# Changing a nanobody against adenine phosphoribosyltransferase

The target is an actinomycete adenine phosphoribosyltransferase, an enzyme that recycles adenine into AMP.

Target sequence: MSGPVGDAGAEVAATVSTGMRDVQDFPLPGVLFKDISPLLADPQAFGMAVRALADAARAAGGVDLVSGVEARGFVLAAALANELNCGLVLVRKAGKLPPPTVTREYQLEYGTAVLEVPLGVLDGRRVYVVDDVLATGGTLAAATQLLTEAGAEISGTGVLLEIGFLNGRAALSGLSGSSGPRVTALLRV

Starting nanobody: QVQLQESGGGLVQAGGSLRLSCAASGQTSSIGLTGWFRQAPGKEREFVALILSGNGNTYYADSVQGRFTISRDNAETTVYLQMNSLKPEDTAVYYCAAGRLIGGISTGLFAYWGQGTQVTVSS

Co-folded model of the target and the binder:
Amino acid sequence: MSGPVGDAGAEVAATVSTGMRDVQDFPLPGVLFKDISPLLADPQAFGMAVRALADAARAAGGVDLVSGVEARGFVLAAALANELNCGLVLVRKAGKLPPPTVTREYQLEYGTAVLEVPLGVLDGRRVYVVDDVLATGGTLAAATQLLTEAGAEISGTGVLLEIGFLNGRAALSGLSGSSGPRVTALLRV
Amino acid sequence: QVQLQESGGGLVQAGGSLRLSCAASGQTSSIGLTGWFRQAPGKEREFVALILSGNGNTYYADSVQGRFTISRDNAETTVYLQMNSLKPEDTAVYYCAAGRLIGGISTGLFAYWGQGTQVTVSS
């Protein structure tokens, strides 16, 4: 395979790839951080990414809310919600949303995640979930489970980048639960 | 900084076996995952195998599943790739790569790379 690939076509994948840079040993030694600031700062690239995610969300059926996981998922979720003319709900680490909240602790391969969402806004709502990177799928699976426990119906998940050999897509497939669209990745590596 | 040194490459007949080693030195406490990639002449580098330090989970490319085994020395920072039932198409330079994966932080995975070791499988 000799070019960027992704679920929204080669032009979108190339755009996302160009808009990311690797930052070695940030924020800690041994981490290779995927900085998306170049993508976000380029209005044509950012717009293309948001429109591609919106197309995927519409294909999943109706969407009442977009949800993002802190921190960079918030940026994508807000832009996507505005593009879709729908609402936004945030998934945050526990203690960062004002009460009342629904909170759950989840065991992940690299430790625990303690996440929360606002109480009372999710019952029966169709939620499309976004984040910047799908690696092992642990954080997104935890967020999806939390939203479902809070009453949401998950219509699908969208990400900018999927790291394919970690098989994170498989970790999410049973949790998104329906026969409809499950995961869209604009760039797969 | 972490330095990675591969060893164990060489020439082997089809059907044979080799064991590659990846020795890490330097700030090895920063390593949370180690993997192997390979690159044949004229081809793009491809994923071979990966092991996570925390839970020991392993991942393999479809092309090597069942033939290759990645493992880690419990007492050391050495990772091994046992390659059995080798085929001519396994001929490549094999690279060790290592990095740290942290939940809630977007990562590309592999901050550190070795120089590579040649594996040649003759028919």
């Amino acid at each position: 395979m000799s070019g960027p690939v992704g679920d929204a076509g080669a032009e979108v994948a190339a755009t996302v790839s160009t808009g990311m840079r690797d930052v070695q040993d940030f924020p800690l030694p041994g981490v290779l951080f995927k900085d998306i600031s170049p993508l976000l700062a380029d209005p044509q690239a950012f717009g293309m990414a948001v429109r591609a995610l919106a197309d995927a969300a519409r294909a999943a059926g109706g969407v009442d809310l977009v949800s993002g996981v802190e921190a960079r998922g918030f940026v994508l979720a807000a832009a996507l919600a505005n593009e879709l003319n729908c609402g936004l709900v945030l998934v945050r680490k526990a203690g960062k949303l004002p009460p009342p909240t629904v909170t759950r602790e989840y065991q992940l391969e690299y430790g625990t995640a303690v996440l929360e969402v606002p109480l009372g806004v999710l019952d029966g709502r169709r939620v499309y979930v976004v984040d910047d990177v799908l690696a092992t799928g642990g954080t997104l699976a935890a967020a999806t489970q939390l939203l479902t426990e809070a009453g949401a119906e998950i219509s699908g998940t969208g990400v900018l980048l999927e790291i394919g050999f970690l098989n994170g897509r498989a970790a999410l497939s049973g949790l998104s639960g329906s026969s409809g669209p499950r995961v869209t990745a604009l760039l797969r590596v | 900084q972490v330095q990675l040194q591969e060893s164990g490459g060489g020439l082997v007949q089809a059907g044979g076996s080799l064991r590659l080693s990846c020795a890490a030195s330097g700030q090895t406490s920063s390593i949370g995952l180690t993997g192997w990639f390979r690159q044949a002449p004229g081809k793009e580098r491809e994923f071979v195998a990966l092991i996570l330090s925390g839970n020991g989970n392993t991942y393999y490319a479809d092309s090597v599943q069942g033939r290759f085994t990645i493992s880690r020395d419990n007492a050391e920072t050495t990772v091994y790739l046992q390659m059995n039932s080798l085929k001519p198409e396994d001929t490549a330079v094999y690279y060790c790569a290592a990095g740290r994966l942290i939940g809630g932080i977007s990562t590309g995975l592999f901050a550190y790379w070795g120089q590579g070791t040649q594996v040649t499988v003759s028919s």

The site includes the target's stretch from Gln24 to Lys34, a loop bearing Glu109 and Tyr110, and a hydrophobic patch of Ile163, Phe165 and Leu166. Numbering is sequential along each chain, without an antibody scheme.

All structures and shifts in binding here are computed, and none is measured. Each mutant is made from the incumbent, the best design so far, and compared with it.

## Asn57→Tyr

Q: Binder Asn57, in CDR2, hydrogen-bonds to target Glu109. Make a call on tyrosine: keep, cut, or indifferent?

A: Cut; predicted binding worsens. No reliable complex emerges, so crowding by the ring is only a guess.

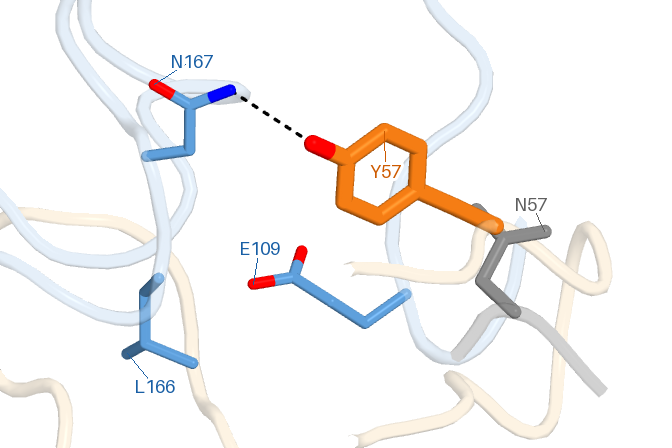
Asn57→Tyr near Glu109 and Leu166, with the old side chain gray, the new one orange and target residues blue. Only one of the repeated predictions is pictured each time, with dashes for its possible hydrogen bonds; the discussion ignores those that don't recur across predictions.

## Asn57→Thr, Ile102→Val

Q: Binder Asn57 bonds to target Glu109, and CDR3's Ile102 rests on target Leu28 and Val31. Are threonine and valine a gain, loss, or wash?

A: A predicted gain, and both carry forward. Thr57 has no lasting partner and Val102 only grazes the target, so the contacts do not explain it.

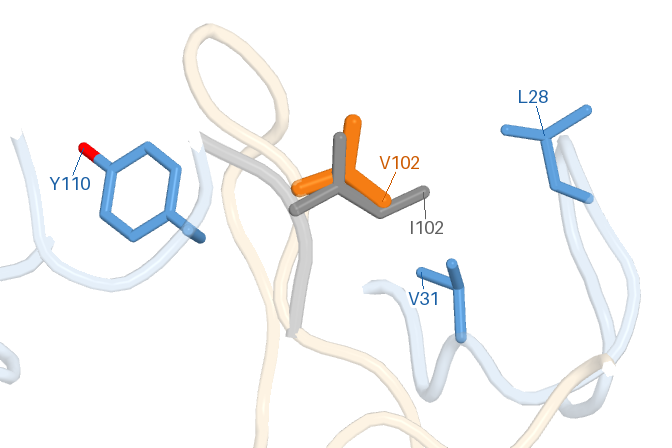
Ile102→Val beside target Leu28, Val31 and Tyr110.

## Gly108→Gln

Q: CDR3's Gly108 pairs its backbone with that of target Leu32. How does glutamine stack up against the incumbent?

A: Far behind in predicted binding, with no dependable placement. A polar amide may suit these largely hydrophobic surroundings poorly.

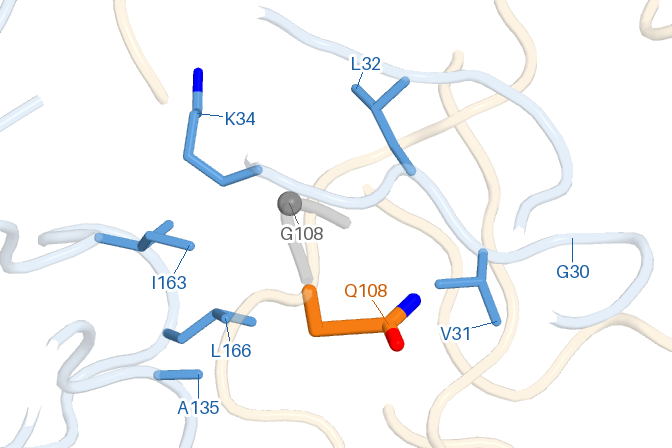
Gly108→Gln near target Leu32, Lys34 and Ile163.

## Gly99→Pro, Leu109→Phe, Tyr112→Lys

Q: In CDR3, Gly99 brushes target Gly30, Leu109 fills the hydrophobic patch, and Tyr112 hydrogen-bonds to target Asp25 and Gly30. True or false: this mutant is predicted to bind less well.

A: True, much less well, and its position is uncertain. A stiffened backbone, an oversized ring or lost hydrogen bonds could each be responsible.

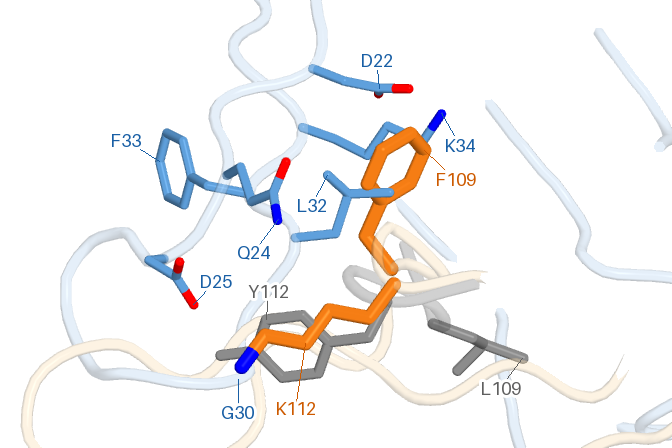
Leu109→Phe and Tyr112→Lys, laid onto the earlier design's pose, near target Gln24, Asp25 and Leu32.

## Ser106→Arg

Q: CDR3's Ser106 hydrogen-bonds to target Arg72 and Asp132, and pairs backbones with target Lys34. With arginine, would binding suffer?

A: Yes, in the prediction. Arg106 keeps the backbone pairing and forms a salt bridge with Asp132, but sits close to positive Arg72. Repulsion probably outweighs the new attraction.

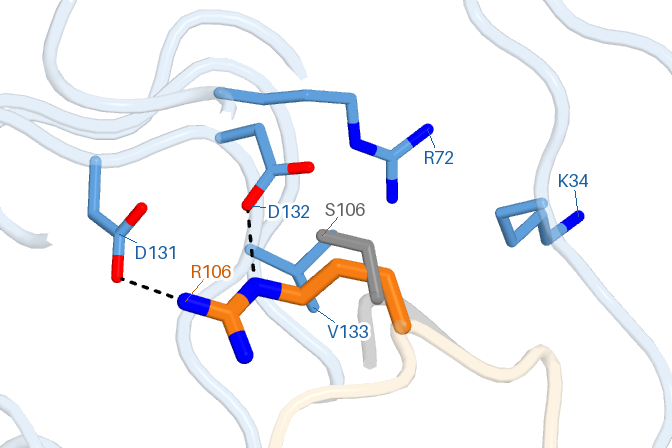
Ser106→Arg among target Lys34, Arg72 and Asp132.

## Gly108→Met, Phe110→Ile

Q: Binder Gly108 pairs with target Leu32, and Phe110 lies against target Phe165. Keep, cut, or indifferent?

A: Cut; predicted binding falls sharply, and no convincing complex forms. Losing the aromatic ring may matter, but neither change is isolated.

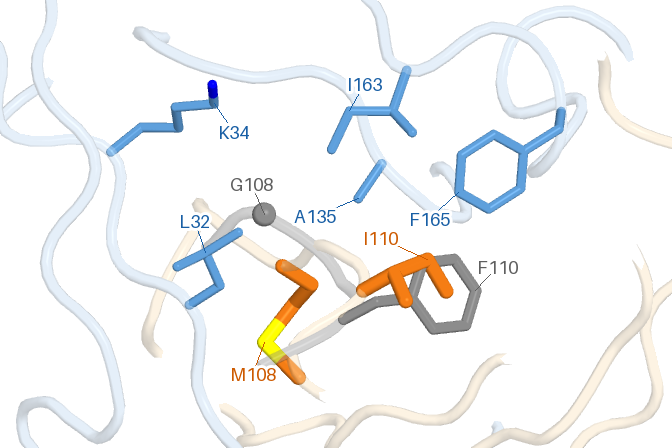
Gly108→Met and Phe110→Ile near target Leu32, Ile163 and Phe165.

## Leu50→Ala, Tyr59→Ser

Q: In CDR2, Leu50 touches target Phe165 and Tyr59 touches target Leu166. Is shortening both a gain, loss, or wash?

A: A large predicted loss, without a trustworthy placement. The smaller side chains probably leave the hydrophobic patch poorly covered.

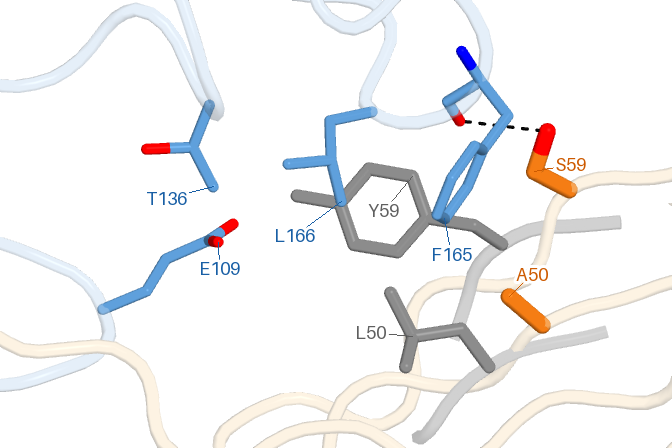
Leu50→Ala and Tyr59→Ser near target Phe165 and Leu166.

## Gly103→Val

Q: CDR3's Gly103 just skims target Tyr110. How does valine compare with the incumbent?

A: It is ahead in predicted binding and carries forward. Val103 nestles against target Leu108 and the run from Tyr110 to Ala113, apparently filling space that glycine leaves empty. Binder Val102 and Ser106 also settle against target Leu28 and Val133, respectively.

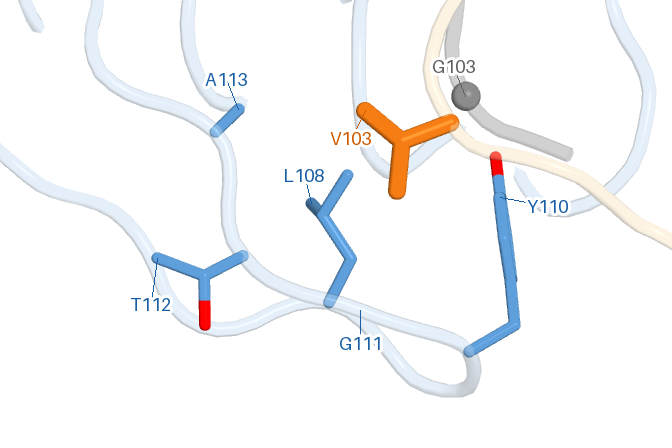
Gly103→Val beside target Leu108, Tyr110, Gly111, Thr112 and Ala113.

## Ser30→Leu, Thr107→Val

Q: CDR1's Ser30 touches target Pro29, and CDR3's Thr107 now hydrogen-bonds to the backbone of target Leu32. True or false: modelled binding weakens.

A: True. Leu30 still meets Pro29, but Val107 lacks the hydroxyl for that bond, and binder Tyr112 loses its packing against target Asp25. The missing hydroxyl is a plausible cause, though leucine may contribute.

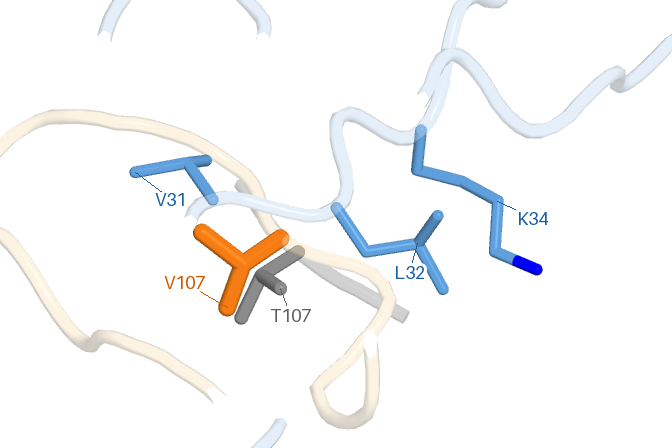
Thr107→Val near target Val31, Leu32 and Lys34.

## Ala111→Asn

Q: CDR3's Ala111 tucks against target Gln24 and Gly30, its backbone hydrogen-bonding to Gln24. With asparagine, would binding suffer?

A: Yes, predicted binding suffers badly, and the model finds no secure fit. The space probably accepts little more than a methyl group.

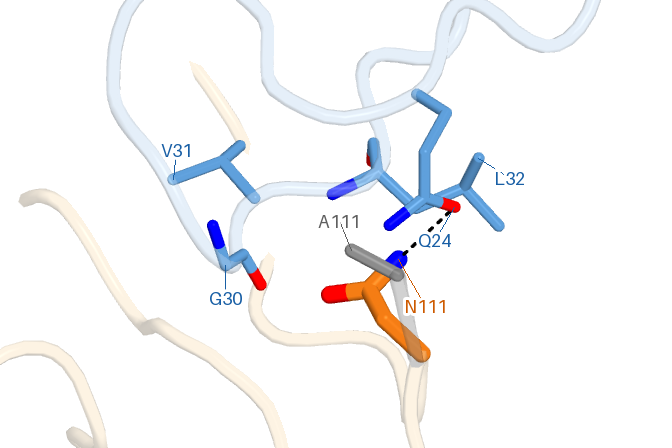
Ala111→Asn near target Gln24 and Gly30.

## Gly54→Arg, Val102→Ile, Thr107→Ser

Q: CDR2's Gly54 has no regular partner, binder Val102 touches target Leu28, and Thr107 bonds to target Leu32. Keep, cut, or indifferent?

A: Indifferent; predicted binding is about flat, so the incumbent stays. Arg54 bonds to the backbone of target Leu108 and Ile102 reaches target Val31, while Ser107 makes only glancing contacts. Gains and losses may cancel.

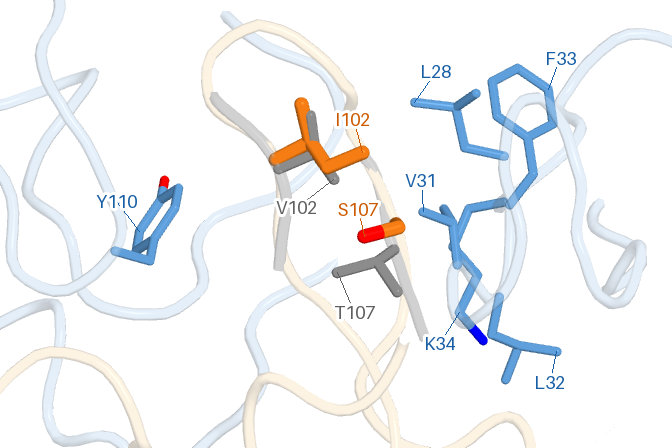
Thr107→Ser and Val102→Ile near target Leu28, Val31 and Leu32.

## Leu101→Met, Leu109→Gly, Ala111→Leu

Q: Binder Leu101 touches target Tyr110, Leu109 occupies the hydrophobic patch, and Ala111 adjoins target Gln24. Gain, loss, or wash?

A: A heavy predicted loss, leaving the binder's position unresolved. Glycine would vacate the patch and leucine could crowd Gln24, but blame cannot be divided.

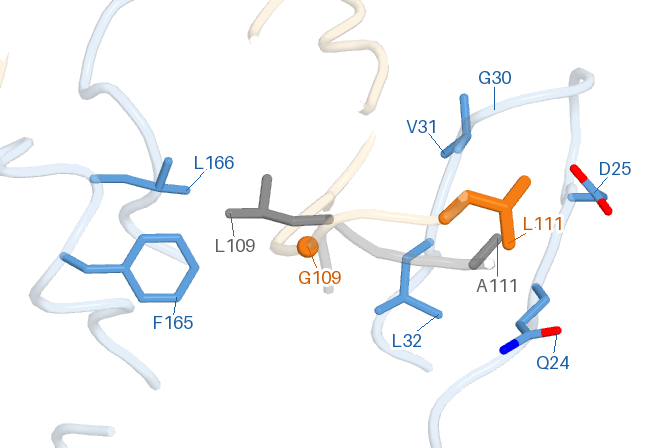
Ala111→Leu and Leu109→Gly near target Gln24, Gly30, Phe165 and Leu166.

## Leu52→Phe, Gly108→Met

Q: CDR2's Leu52 leans on target Glu109, and binder Gly108 pairs with target Leu32. Where does this mutant stand against the incumbent?

A: Roughly level in predicted binding, so neither change is adopted. Phe52 extends to target Tyr110 and Thr136. Met108 keeps the backbone pairing and lies along target Leu32, Lys34 and Ile163, though binder Val102 and Ala111 lose some packing. Position 108 can thus hold a side chain here, which casts suspicion on Phe110→Ile in the earlier methionine mutant.

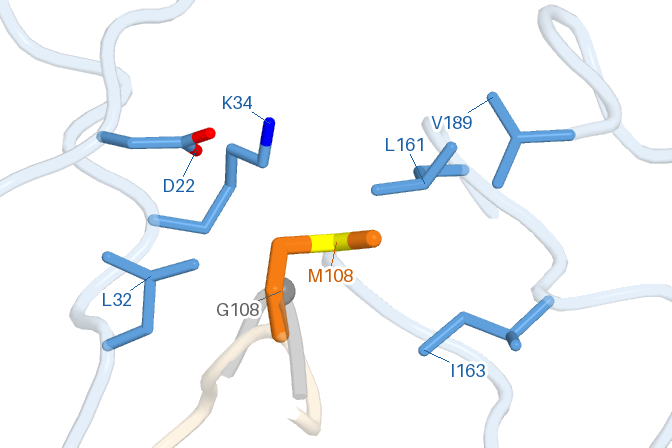
Gly108→Met beside target Leu32, Lys34 and Ile163.

## Val102→Ile

Q: Binder Val102 rests on target Leu28. True or false: restoring isoleucine weakens predicted binding.

A: False; it is about the same, and valine stays. Ile102 adds contact with target Val31 to no clear benefit. This hints that Thr57 drove the earlier joint gain, although the background has since changed.

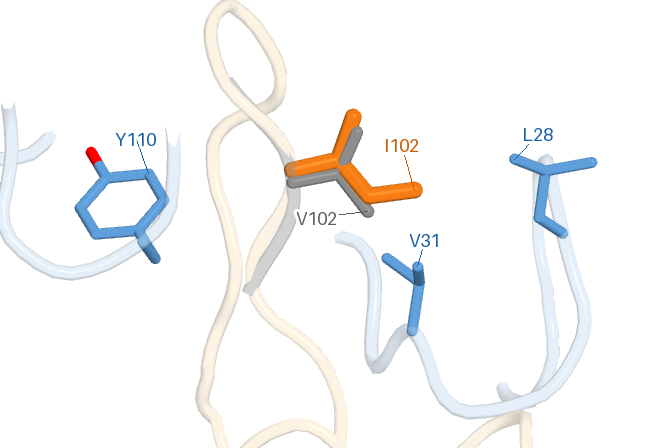
Val102→Ile beside target Leu28, Val31 and Tyr110.

## Leu52→Phe, Gly54→Arg, Thr107→Ser

Q: Binder Leu52 touches target Glu109, Gly54 lacks a steady contact, and Thr107 bonds to target Leu32. With these changes, would binding suffer?

A: No, predicted binding improves, and all three carry forward. Phe52 covers target Glu109, Tyr110 and Thr136, while Arg54 hydrogen-bonds to target Gln107, Thr112 and the Leu108 backbone. Binder Tyr59 gains a bond to Glu109, although Ser107 touches only lightly and Phe110 leaves target Phe165. Each change has appeared in a level mutant, so the benefit may come from Phe52 and Arg54 gripping the same loop together.

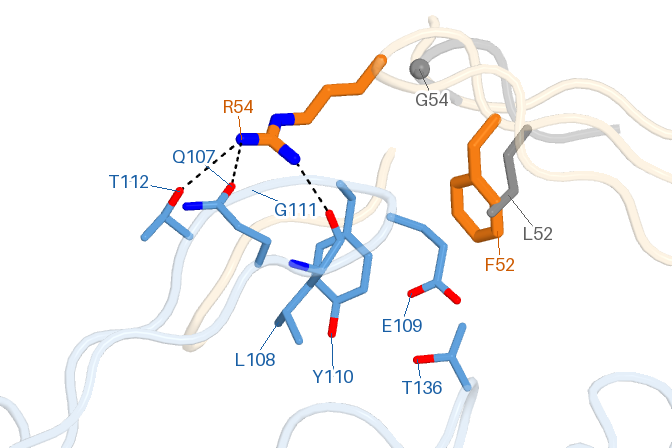
Gly54→Arg and Leu52→Phe along target Gln107 to Thr112 and near Thr136.

## Ser30→Thr, Tyr59→His, Ile105→Asp

Q: Binder Ser30 touches target Pro29, Tyr59 bonds to target Glu109 and touches Leu166, and CDR3's Ile105 rests on target Pro27 and Phe33. Keep, cut, or indifferent?

A: Cut; predicted binding worsens. Thr30 retains Pro29, but His59 loses the Glu109 bond and Asp105 merely grazes Pro27. Binder Ser106 also loses its backbone pairing with target Lys34. A charge on a hydrophobic surface is a likely cost, though not an isolated one.

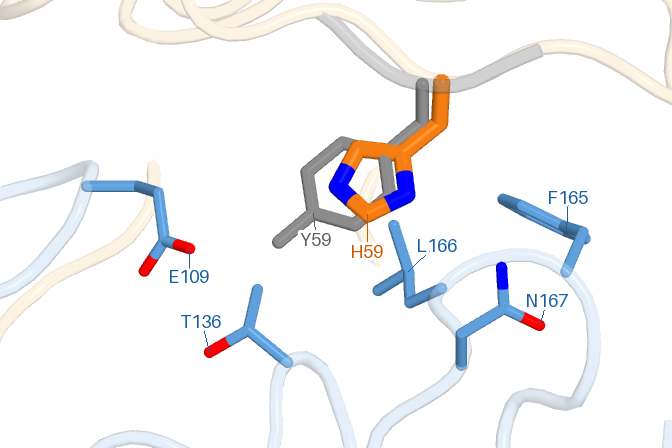
Tyr59→His near target Glu109 and Leu166.

## What this target wants

The best design carries Leu52→Phe, Gly54→Arg, Asn57→Thr, Ile102→Val, Gly103→Val and Thr107→Ser. It is predicted to bind far better than the start, with a confidently modelled interface.

Final nanobody: QVQLQESGGGLVQAGGSLRLSCAASGQTSSIGLTGWFRQAPGKEREFVALIFSRNGTTYYADSVQGRFTISRDNAETTVYLQMNSLKPEDTAVYYCAAGRLVVGISSGLFAYWGQGTQVTVSS

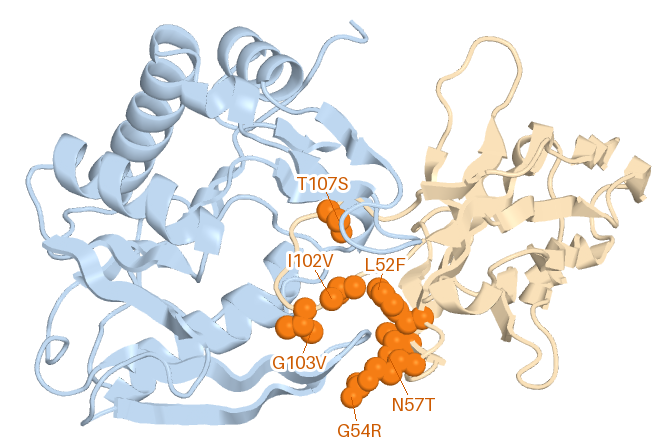
The final complex, with the target pale blue, the binder pale orange and side chains that differ from the start as orange spheres.

The predictions favor hydrophobic cover over target Ile163, Phe165 and Leu166, supplied by binder Leu109, Leu50, Tyr59 and framework Phe37 and Phe47. Around the target's Glu109 loop, they favor a small hydrophobic residue at binder position 103, the best-isolated gain, plus Phe52 and Arg54 in combination and a compact Thr57.

Along the target's Gln24 to Lys34 stretch, the favored designs keep backbone hydrogen bonds from binder Arg100, Ser106, Gly108 and Ala111, along with hydrophobic Ile105 and hydrogen-bonding Tyr112. Binder position 102 accepts valine or isoleucine, and serine or threonine appears acceptable at 107.

The predictions disfavor tyrosine at binder position 57, a positive charge at 106 beside target Arg72, glutamine at 108 and enlargement of Ala111. Less certainly, since these changes come in groups, they argue against aspartate at 105, replacing Leu109 or Phe110, and shrinking Leu50 and Tyr59.